A tyrosine set between two methionines on a helical surface is the most distinctive residue of this site. The target is an ATPase from Blautia, and the sequence shown may be a single domain of it.

Target sequence: MEDVISKLAEIEAAASRIMEDVAVQKKRLSEENDAQIKAFDEEADRQTAKELESIRRDLEINMEKELENQKAETDEILRKMEKYYEAHHEEMAQKLYDKILRM

Starting minibinder, 91 residues: GGRARRARRLLRRMQRRVRRQRSGGSDLDPLIDTKLANASILVDLLAKHEATHARFIAGGASDSLIRQWQELIDYVERAFFATMALIELLM

Backbone model:
């Protein structure tokens, strides 16, 4: 009778240790999984930020090109207008002088 | 843009004034017509530059780039008003 009681106590103690080991392993796996998710999310955030910065840089370069193009277009338009004025300057001045004197 | 809209309104008013004063013709009429055409070109250019400027501000362009666009807008606007002043003188 003491042998049966002693063996049952050993089985209960072994079962208790197995249950405790399972709980520890479950907690460790949960913590490792959480760490992996966090690391994955942080890397995804870094890659997104890098891509956004690259896009922003490319947009800035394109805006600079557009400014240079529009400035060159504007300068050419104004150059043509001034060249016309110079070609007709003396005629315009004479006609204005005549208009003022014959008021 | 606000500048181009104002400039277009001023140009339309000037065109009406020129038509009213143009009784019997004038030796200066061809020069006035040329300057009115120039003013119209400058208004369109001002509108284009204002639209691009607004787009670049919304797109987060650098302060340096925005300032350079403002200078271009100012330059075209000054040319427009100089053209308008010349039309006044020729009328």
């Amino acid at each position: 009778m003491e042998d049966v009681i002693s063996k049952l106590a050993e089985i209960e103690a072994a079962a208790s240790r197995i249950m405790e080991d399972v709980a520890v392993q479950k907690k460790r796996l949960s913590e490792e999984n959480d760490a992996q998710i966090k690391a994955f999310d942080e890397e995804a955030d870094r890659q997104t930020a890098k891509e956004l910065e690259s896009i922003r840089r490319d947009l800035e370069i394109n805006m600079e090109k557009e400014l240079e193009n529009q400035k060159a277009e504007t300068d050419e338009i104004l150059r043509k207008m001034e060249k016309y004025y110079e070609a007709h300057h003396e005629e315009m001045a004479q006609k204005l002088y005549d208009k003022i004197l014959r008021m | 843009g606000g500048r181009a809209r104002r400039a277009r309104r001023l140009l339309r008013r000037m065109q009406r004034r020129v038509r009213r004063q143009r009784s019997g013709g004038s030796d200066l009429d061809p020069l006035i017509d040329t300057k009115l055409a120039n003013a119209s070109i400058l208004v369109d250019l001002l509108a284009k530059h204002e639209a691009t400027h607004a787009r670049f501000i919304a797109g987060g362009a650098s302060d340096s780039l925005i300032r350079q666009w403002q200078e271009l807008i100012d330059y075209v606007e000054r040319a427009f008003f100089a053209t308008m002043a010349l039309i006044e003188l020729l009328m």

Every structure and binding outcome here comes from prediction, and none has been measured. Each design is made from the baseline, the best binder so far, and its substitutions are carried forward only if it ranks higher.

What happens to predicted affinity when L89T is introduced into the binder? Leu89, in helix 3, rests against the target's Leu96.

Result: Predicted affinity holds steady. Threonine keeps the Leu96 contact and its backbone hydrogen-bonds to target Lys99, so a full leucine seems unnecessary here.

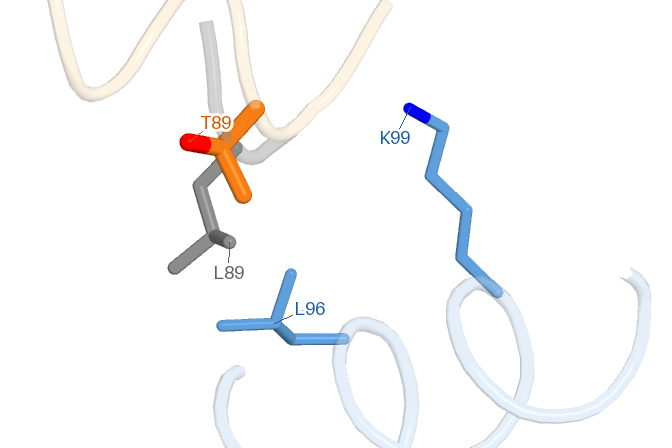
L89T beside target Leu96 and Lys99, with the old side chain in gray, the new one in orange and target residues in blue. Throughout, dashed lines are the polar contacts of just the one model drawn; the discussion ignores those that don't recur across predictions.

Do F56V and A79L together improve modelled binding? Phe56, in binder helix 2, lies against target Met63 and Glu66, while Ala79, in binder helix 3, only grazes target Leu78.

Result: No, the design is predicted to bind worse. Val56 keeps only Met63, and Leu79 presses on Leu78. Among other shifts, binder Arg55 loses its salt bridge to Glu66. The bulkier leucine may disturb how the helices meet, but this design cannot separate the two substitutions.

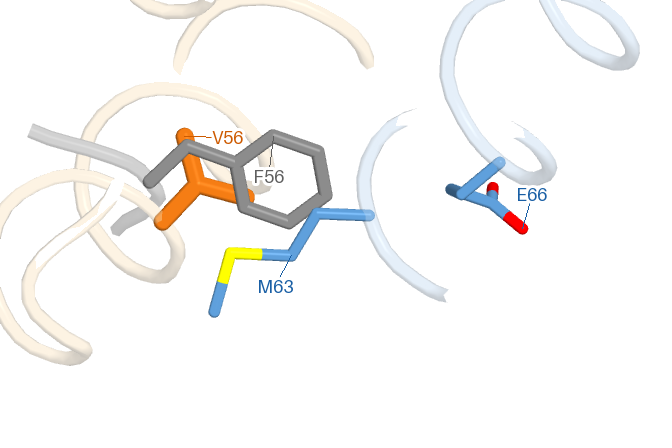
F56V with target Met63 and Glu66.

Is predicted binding impaired by Y75K? Tyr75, in binder helix 3, contacts target Thr74 and Leu78.

Result: Not at all; it is enhanced in the model, and Y75K enters the baseline. Lysine keeps the Leu78 contact and forms a salt bridge with target Asp75, while binder Leu86 reaches target Met92. Lysine probably suits this spot because its hydrocarbon stem can cover the leucine while its charged tip meets the aspartate.

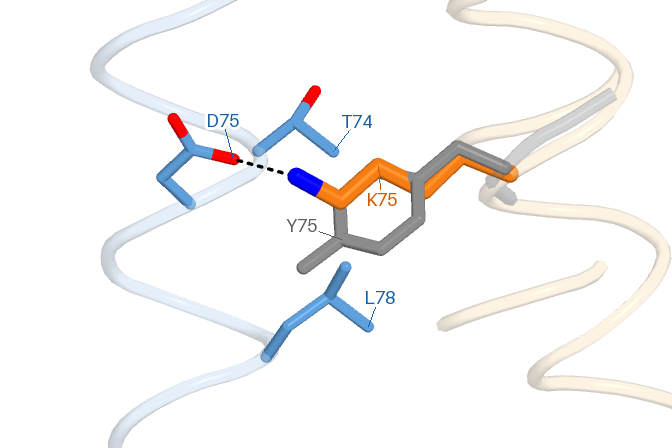
Y75K with target Thr74, Asp75 and Leu78.

Can you tell whether I41K improves computed affinity? Ile41, in binder helix 2, sits against target Met81.

Result: No, computed affinity drops. Lysine touches both Met81 and target Ile77 but gains no acidic partner. The likely cost is an unpaired charge on a hydrophobic patch.

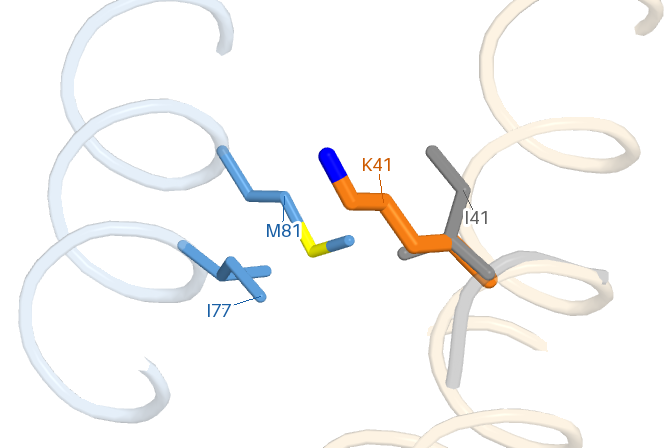
I41K with target Ile77 and Met81.

How does predicted affinity respond to L42I and T52G, both in binder helix 2? Leu42 touches target Met81, and Thr52 lies against target Gln70 and hydrogen-bonds to it.

Result: Predicted affinity holds steady. Ile42 touches target Leu78 as well as Met81, while Gly52 has no lasting contact. Gln70 also loses its hydrogen bond from binder His49 but gains one from binder Lys48, so gains and losses may cancel.

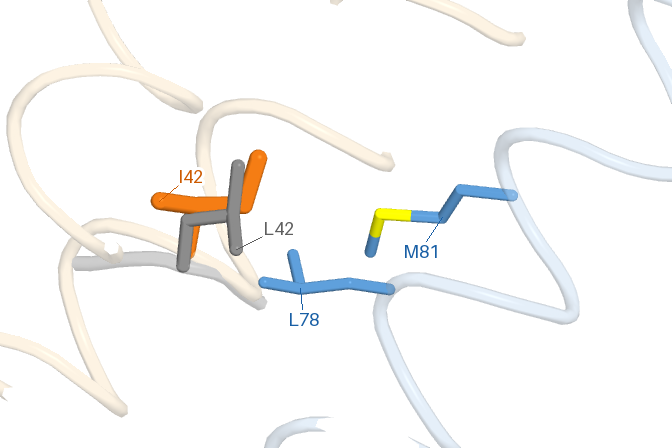
L42I with target Leu78 and Met81.

Do I41L and T52R make the modelled binder hold the target better? In binder helix 2, Ile41 meets target Met81 and Thr52 hydrogen-bonds to target Gln70.

Result: No, modelled binding stays about the same. Leu41 preserves the hydrophobic contact, and Arg52 keeps the Gln70 bond while adding a salt bridge to target Glu66. Losses elsewhere, including hydrogen bonds from binder His49 and Ser62, may offset that bridge.

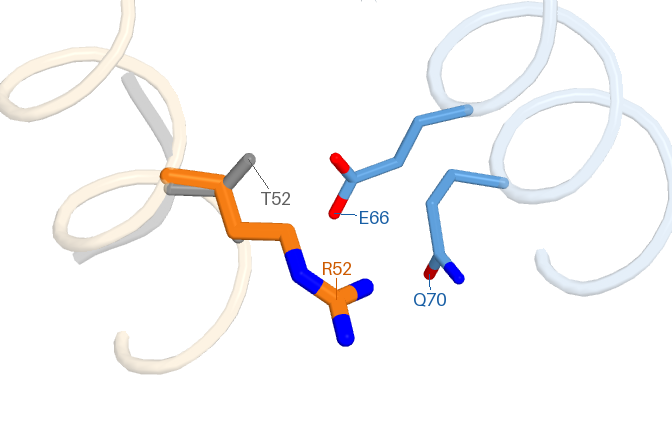
T52R with target Glu66 and Gln70.

Does F56S impair predicted binding? The ring of binder Phe56 leans on target Met63 and Glu66.

Result: No, predicted binding is preserved. Serine only brushes Met63, which binder Ala61 now contacts. The ring appears dispensable, which hints that the earlier decline with F56V and A79L owes more to Leu79, although that substitution is not tested alone.

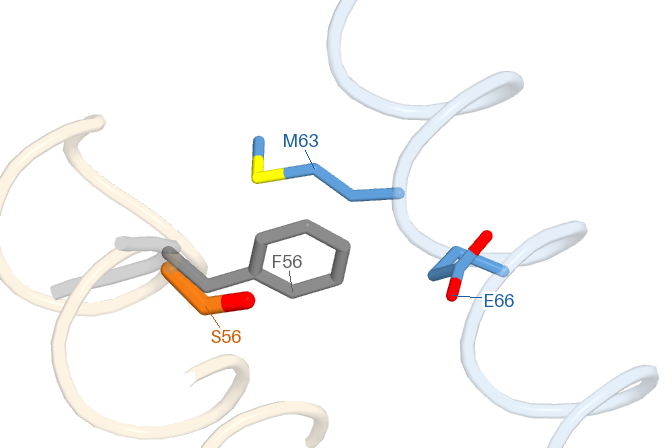
F56S with target Met63 and Glu66.

Would you expect H49Q to improve affinity? His49, in binder helix 2, lies against target Gln70 and hydrogen-bonds to both it and target Thr74.

Result: No, computed affinity is steady. Glutamine still touches Gln70 and bonds to Thr74, but Gln70 loses its hydrogen bonds from this position and from binder Thr52. Those bonds seem to add little, perhaps because water can replace them.

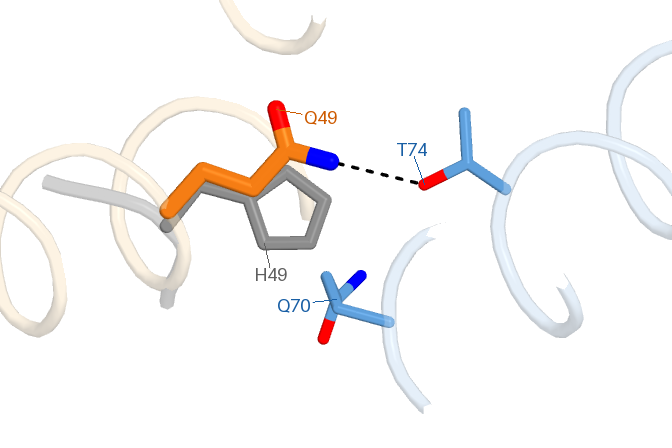
H49Q with target Gln70 and Thr74.

What happens to modelled affinity with L86P? Leu86, late in binder helix 3, contacts target Tyr85 and Met92.

Result: Modelled affinity holds steady. Proline makes no persistent contact with the target. It usually strains a helix, but a position so close to the end of the chain may be forgiving.

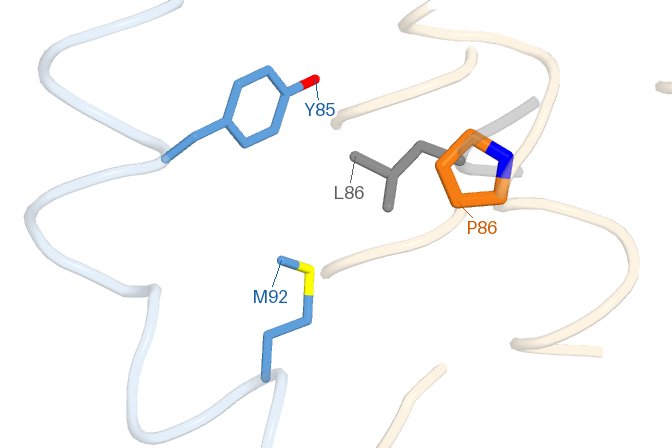
L86P with target Tyr85 and Met92.

Does D27E strengthen predicted binding? Asp27, in the binder loop before helix 2, touches target Lys95.

Result: No, predicted binding stays about the same. Glutamate keeps the contact and makes a backbone hydrogen bond to Lys95. The charge is unchanged and no salt bridge appears, which may be why the extra length matters little.

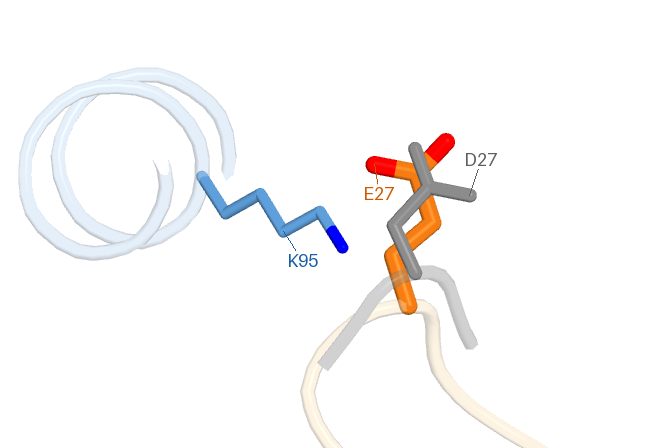
D27E with target Lys95.

Is modelled binding impaired by L65I? Leu65, in binder helix 3, nestles among target Met63, Glu64 and Leu67.

Result: No, it is preserved in the model. Isoleucine retains only Glu64, while binder Ala61 picks up Met63 and binder Thr52 and Ser62 lose their hydrogen bonds to the target. The contacts do not explain why these losses are tolerated.

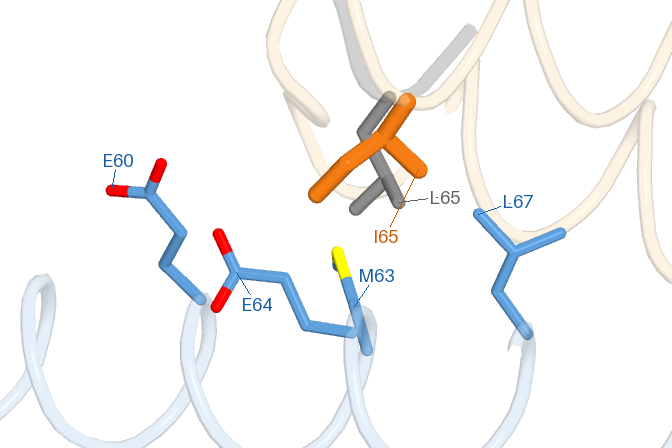
L65I with target Glu60, Met63, Glu64 and Leu67.

Can you say whether S62H and L86K improve predicted affinity? Ser62, in a binder loop, hydrogen-bonds to target Glu60, and binder Leu86 rests on target Tyr85 and Met92.

Result: No, predicted affinity is steady. His62 keeps the hydrogen bond and also lies against Glu60, while Lys86 holds Tyr85 but lets go of Met92. As with proline, position 86 appears undemanding.

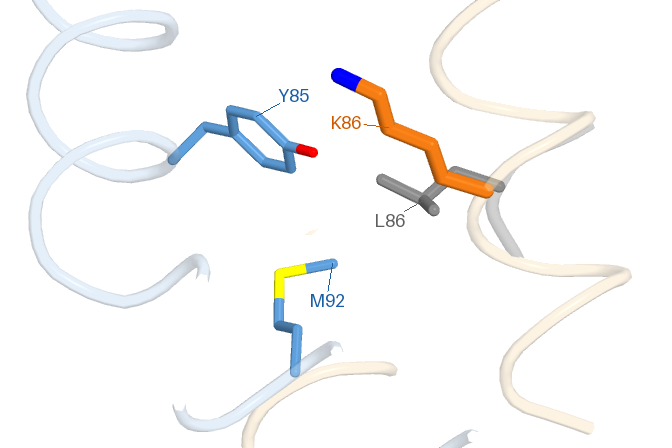
L86K with target Tyr85 and Met92.

What does R55K do to computed affinity? Arg55, in binder helix 2, forms a salt bridge with target Glu66.

Result: Computed affinity holds steady. Lysine finds no stable partner on the target, suggesting that this bridge is worth little, as is common for ion pairs exposed to water.

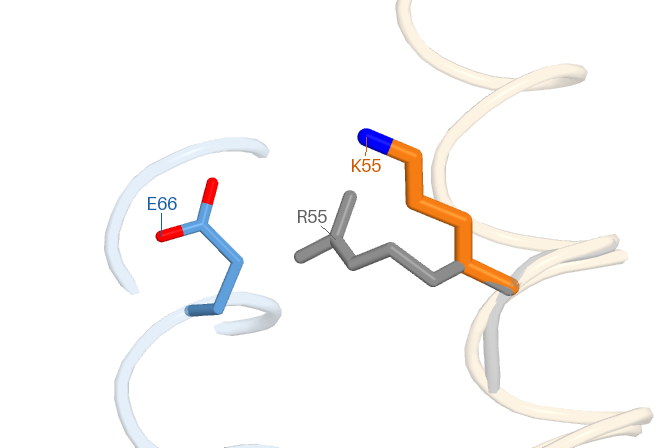
R55K with target Glu66.

Does K35F make the binder bind better in the model? Lys35, in binder helix 2, only skims target Tyr84 and Tyr85.

Result: Yes, predicted binding goes up, and F35 is kept as Phe35 alongside Lys75 in the baseline. The ring settles against Tyr84 and target Met92, although a few other contacts lapse, including that of binder Leu86 with Met92. An aromatic side chain probably covers this largely nonpolar patch better than a flexible, charged one.

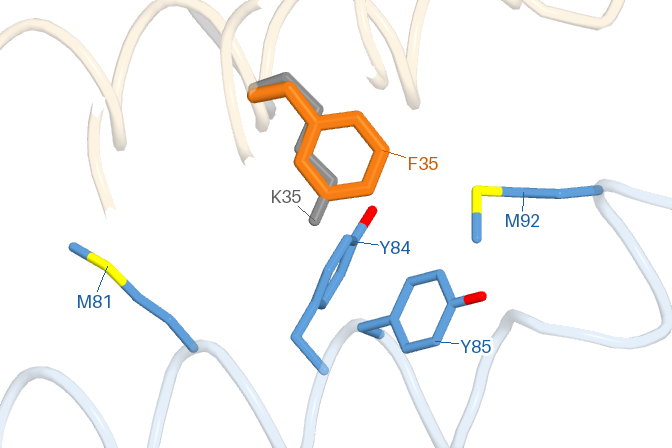
K35F with target Met81, Tyr84, Tyr85 and Met92.

Is computed binding weakened by N38F? Asn38, in binder helix 2, touches target Met81.

Result: No, computed binding is preserved. Phenylalanine reaches target Tyr84 as well as Met81, while binder Leu90 loses contact with target Met92. With binder Phe35 already on Tyr84, another ring here may have little to add.

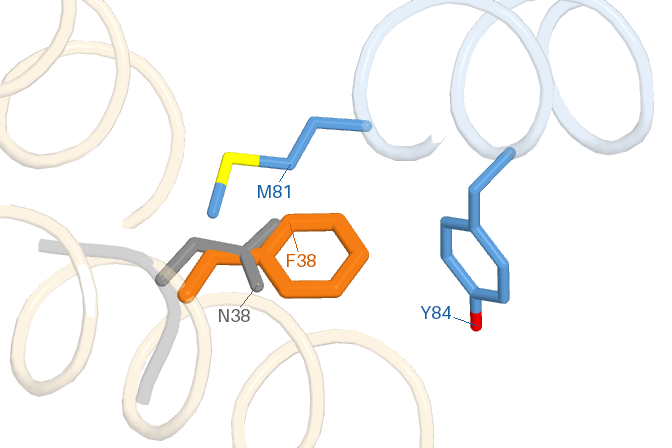
N38F with target Met81 and Tyr84.

Would you expect L31Y and W69I to improve affinity? Leu31, in binder helix 2, contacts target Tyr84, His88 and Met92, and Trp69, in binder helix 3, covers target Leu67 and Gln70.

Result: Yes, predicted affinity improves, and both substitutions join the baseline. Tyr31 keeps the leucine's partners and adds a hydrogen bond to target Glu91, while Ile69 retains only Leu67. Among other shifts, binder Leu28 reaches target Leu96 and binder Phe56 moves from target Glu66 to Leu67. The new bond, the repacking around a smaller residue at 69, or both could be responsible.

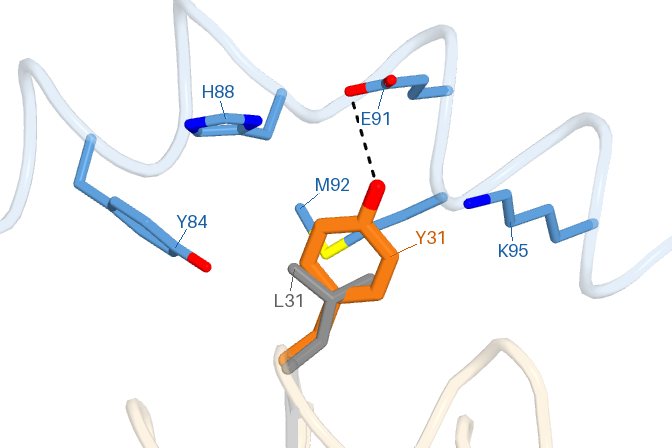
L31Y with target Tyr84, His88, Glu91, Met92 and Lys95.

What happens to predicted affinity when D27R and T34M are introduced? The binder's loop residue Asp27 touches target Lys95, and Thr34, in its helix 2, touches target Tyr84.

Result: Predicted affinity holds steady. Met34 stays on Tyr84. Arg27 stays on Lys95, bringing two positive charges close, while binder Tyr31 gains a hydrogen bond to that lysine, which may offset any repulsion.

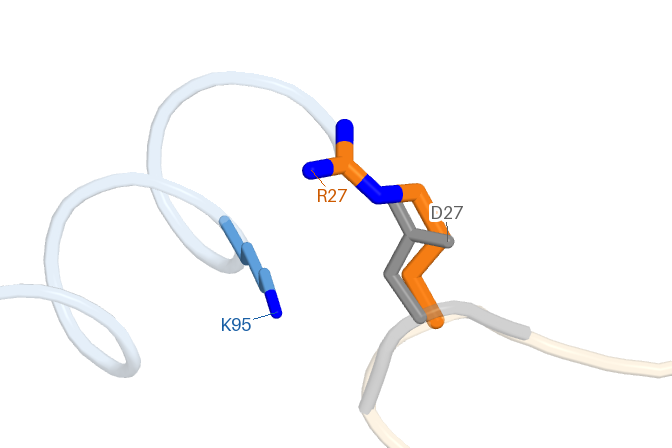
D27R with target Lys95.

The best design overall carries L31Y, K35F, W69I and Y75K. It ranks far above the starting binder in predicted binding, and its interface is modelled with confidence.

Its sequence: GGRARRARRLLRRMQRRVRRQRSGGSDLDPYIDTFLANASILVDLLAKHEATHARFIAGGASDSLIRQIQELIDKVERAFFATMALIELLM

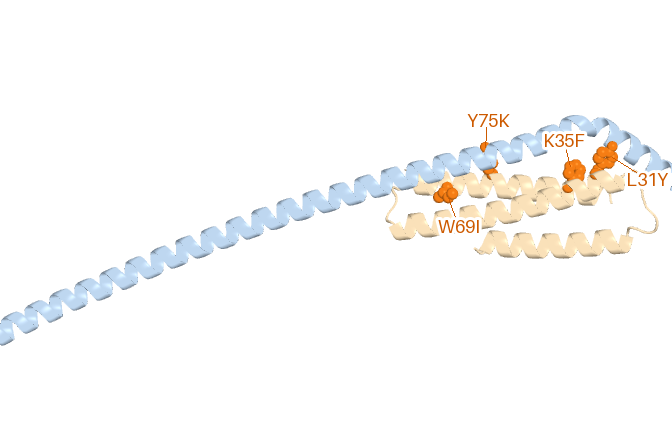
The whole final complex, with the target in pale blue, the binder in pale orange and the side chains that differ from the start as orange spheres.

The predictions favor a binder that covers the target's hydrophobic patches and meets the acidic residues beside them. Around target Tyr84 and Met92, they favor phenylalanine at binder position 35 and a tyrosine at 31 that reaches target Glu91, though the tyrosine is supported only in combination with isoleucine at 69. At binder position 75 they favor lysine, which spans target Leu78 and Asp75. Facing target Met81, binder positions 41 and 42 appear well served by leucine or isoleucine.

The models are more permissive at binder positions 27, 34, 38, 49, 52, 55, 62, 65, 86 and 89, where the substitutions tried make little difference, and position 56 accepts serine. They argue against an unpaired charge at 41 and against combining valine at 56 with leucine at 79. An added contact alone does not reliably raise predicted affinity, so each side chain is best matched to the chemistry of the patch it faces.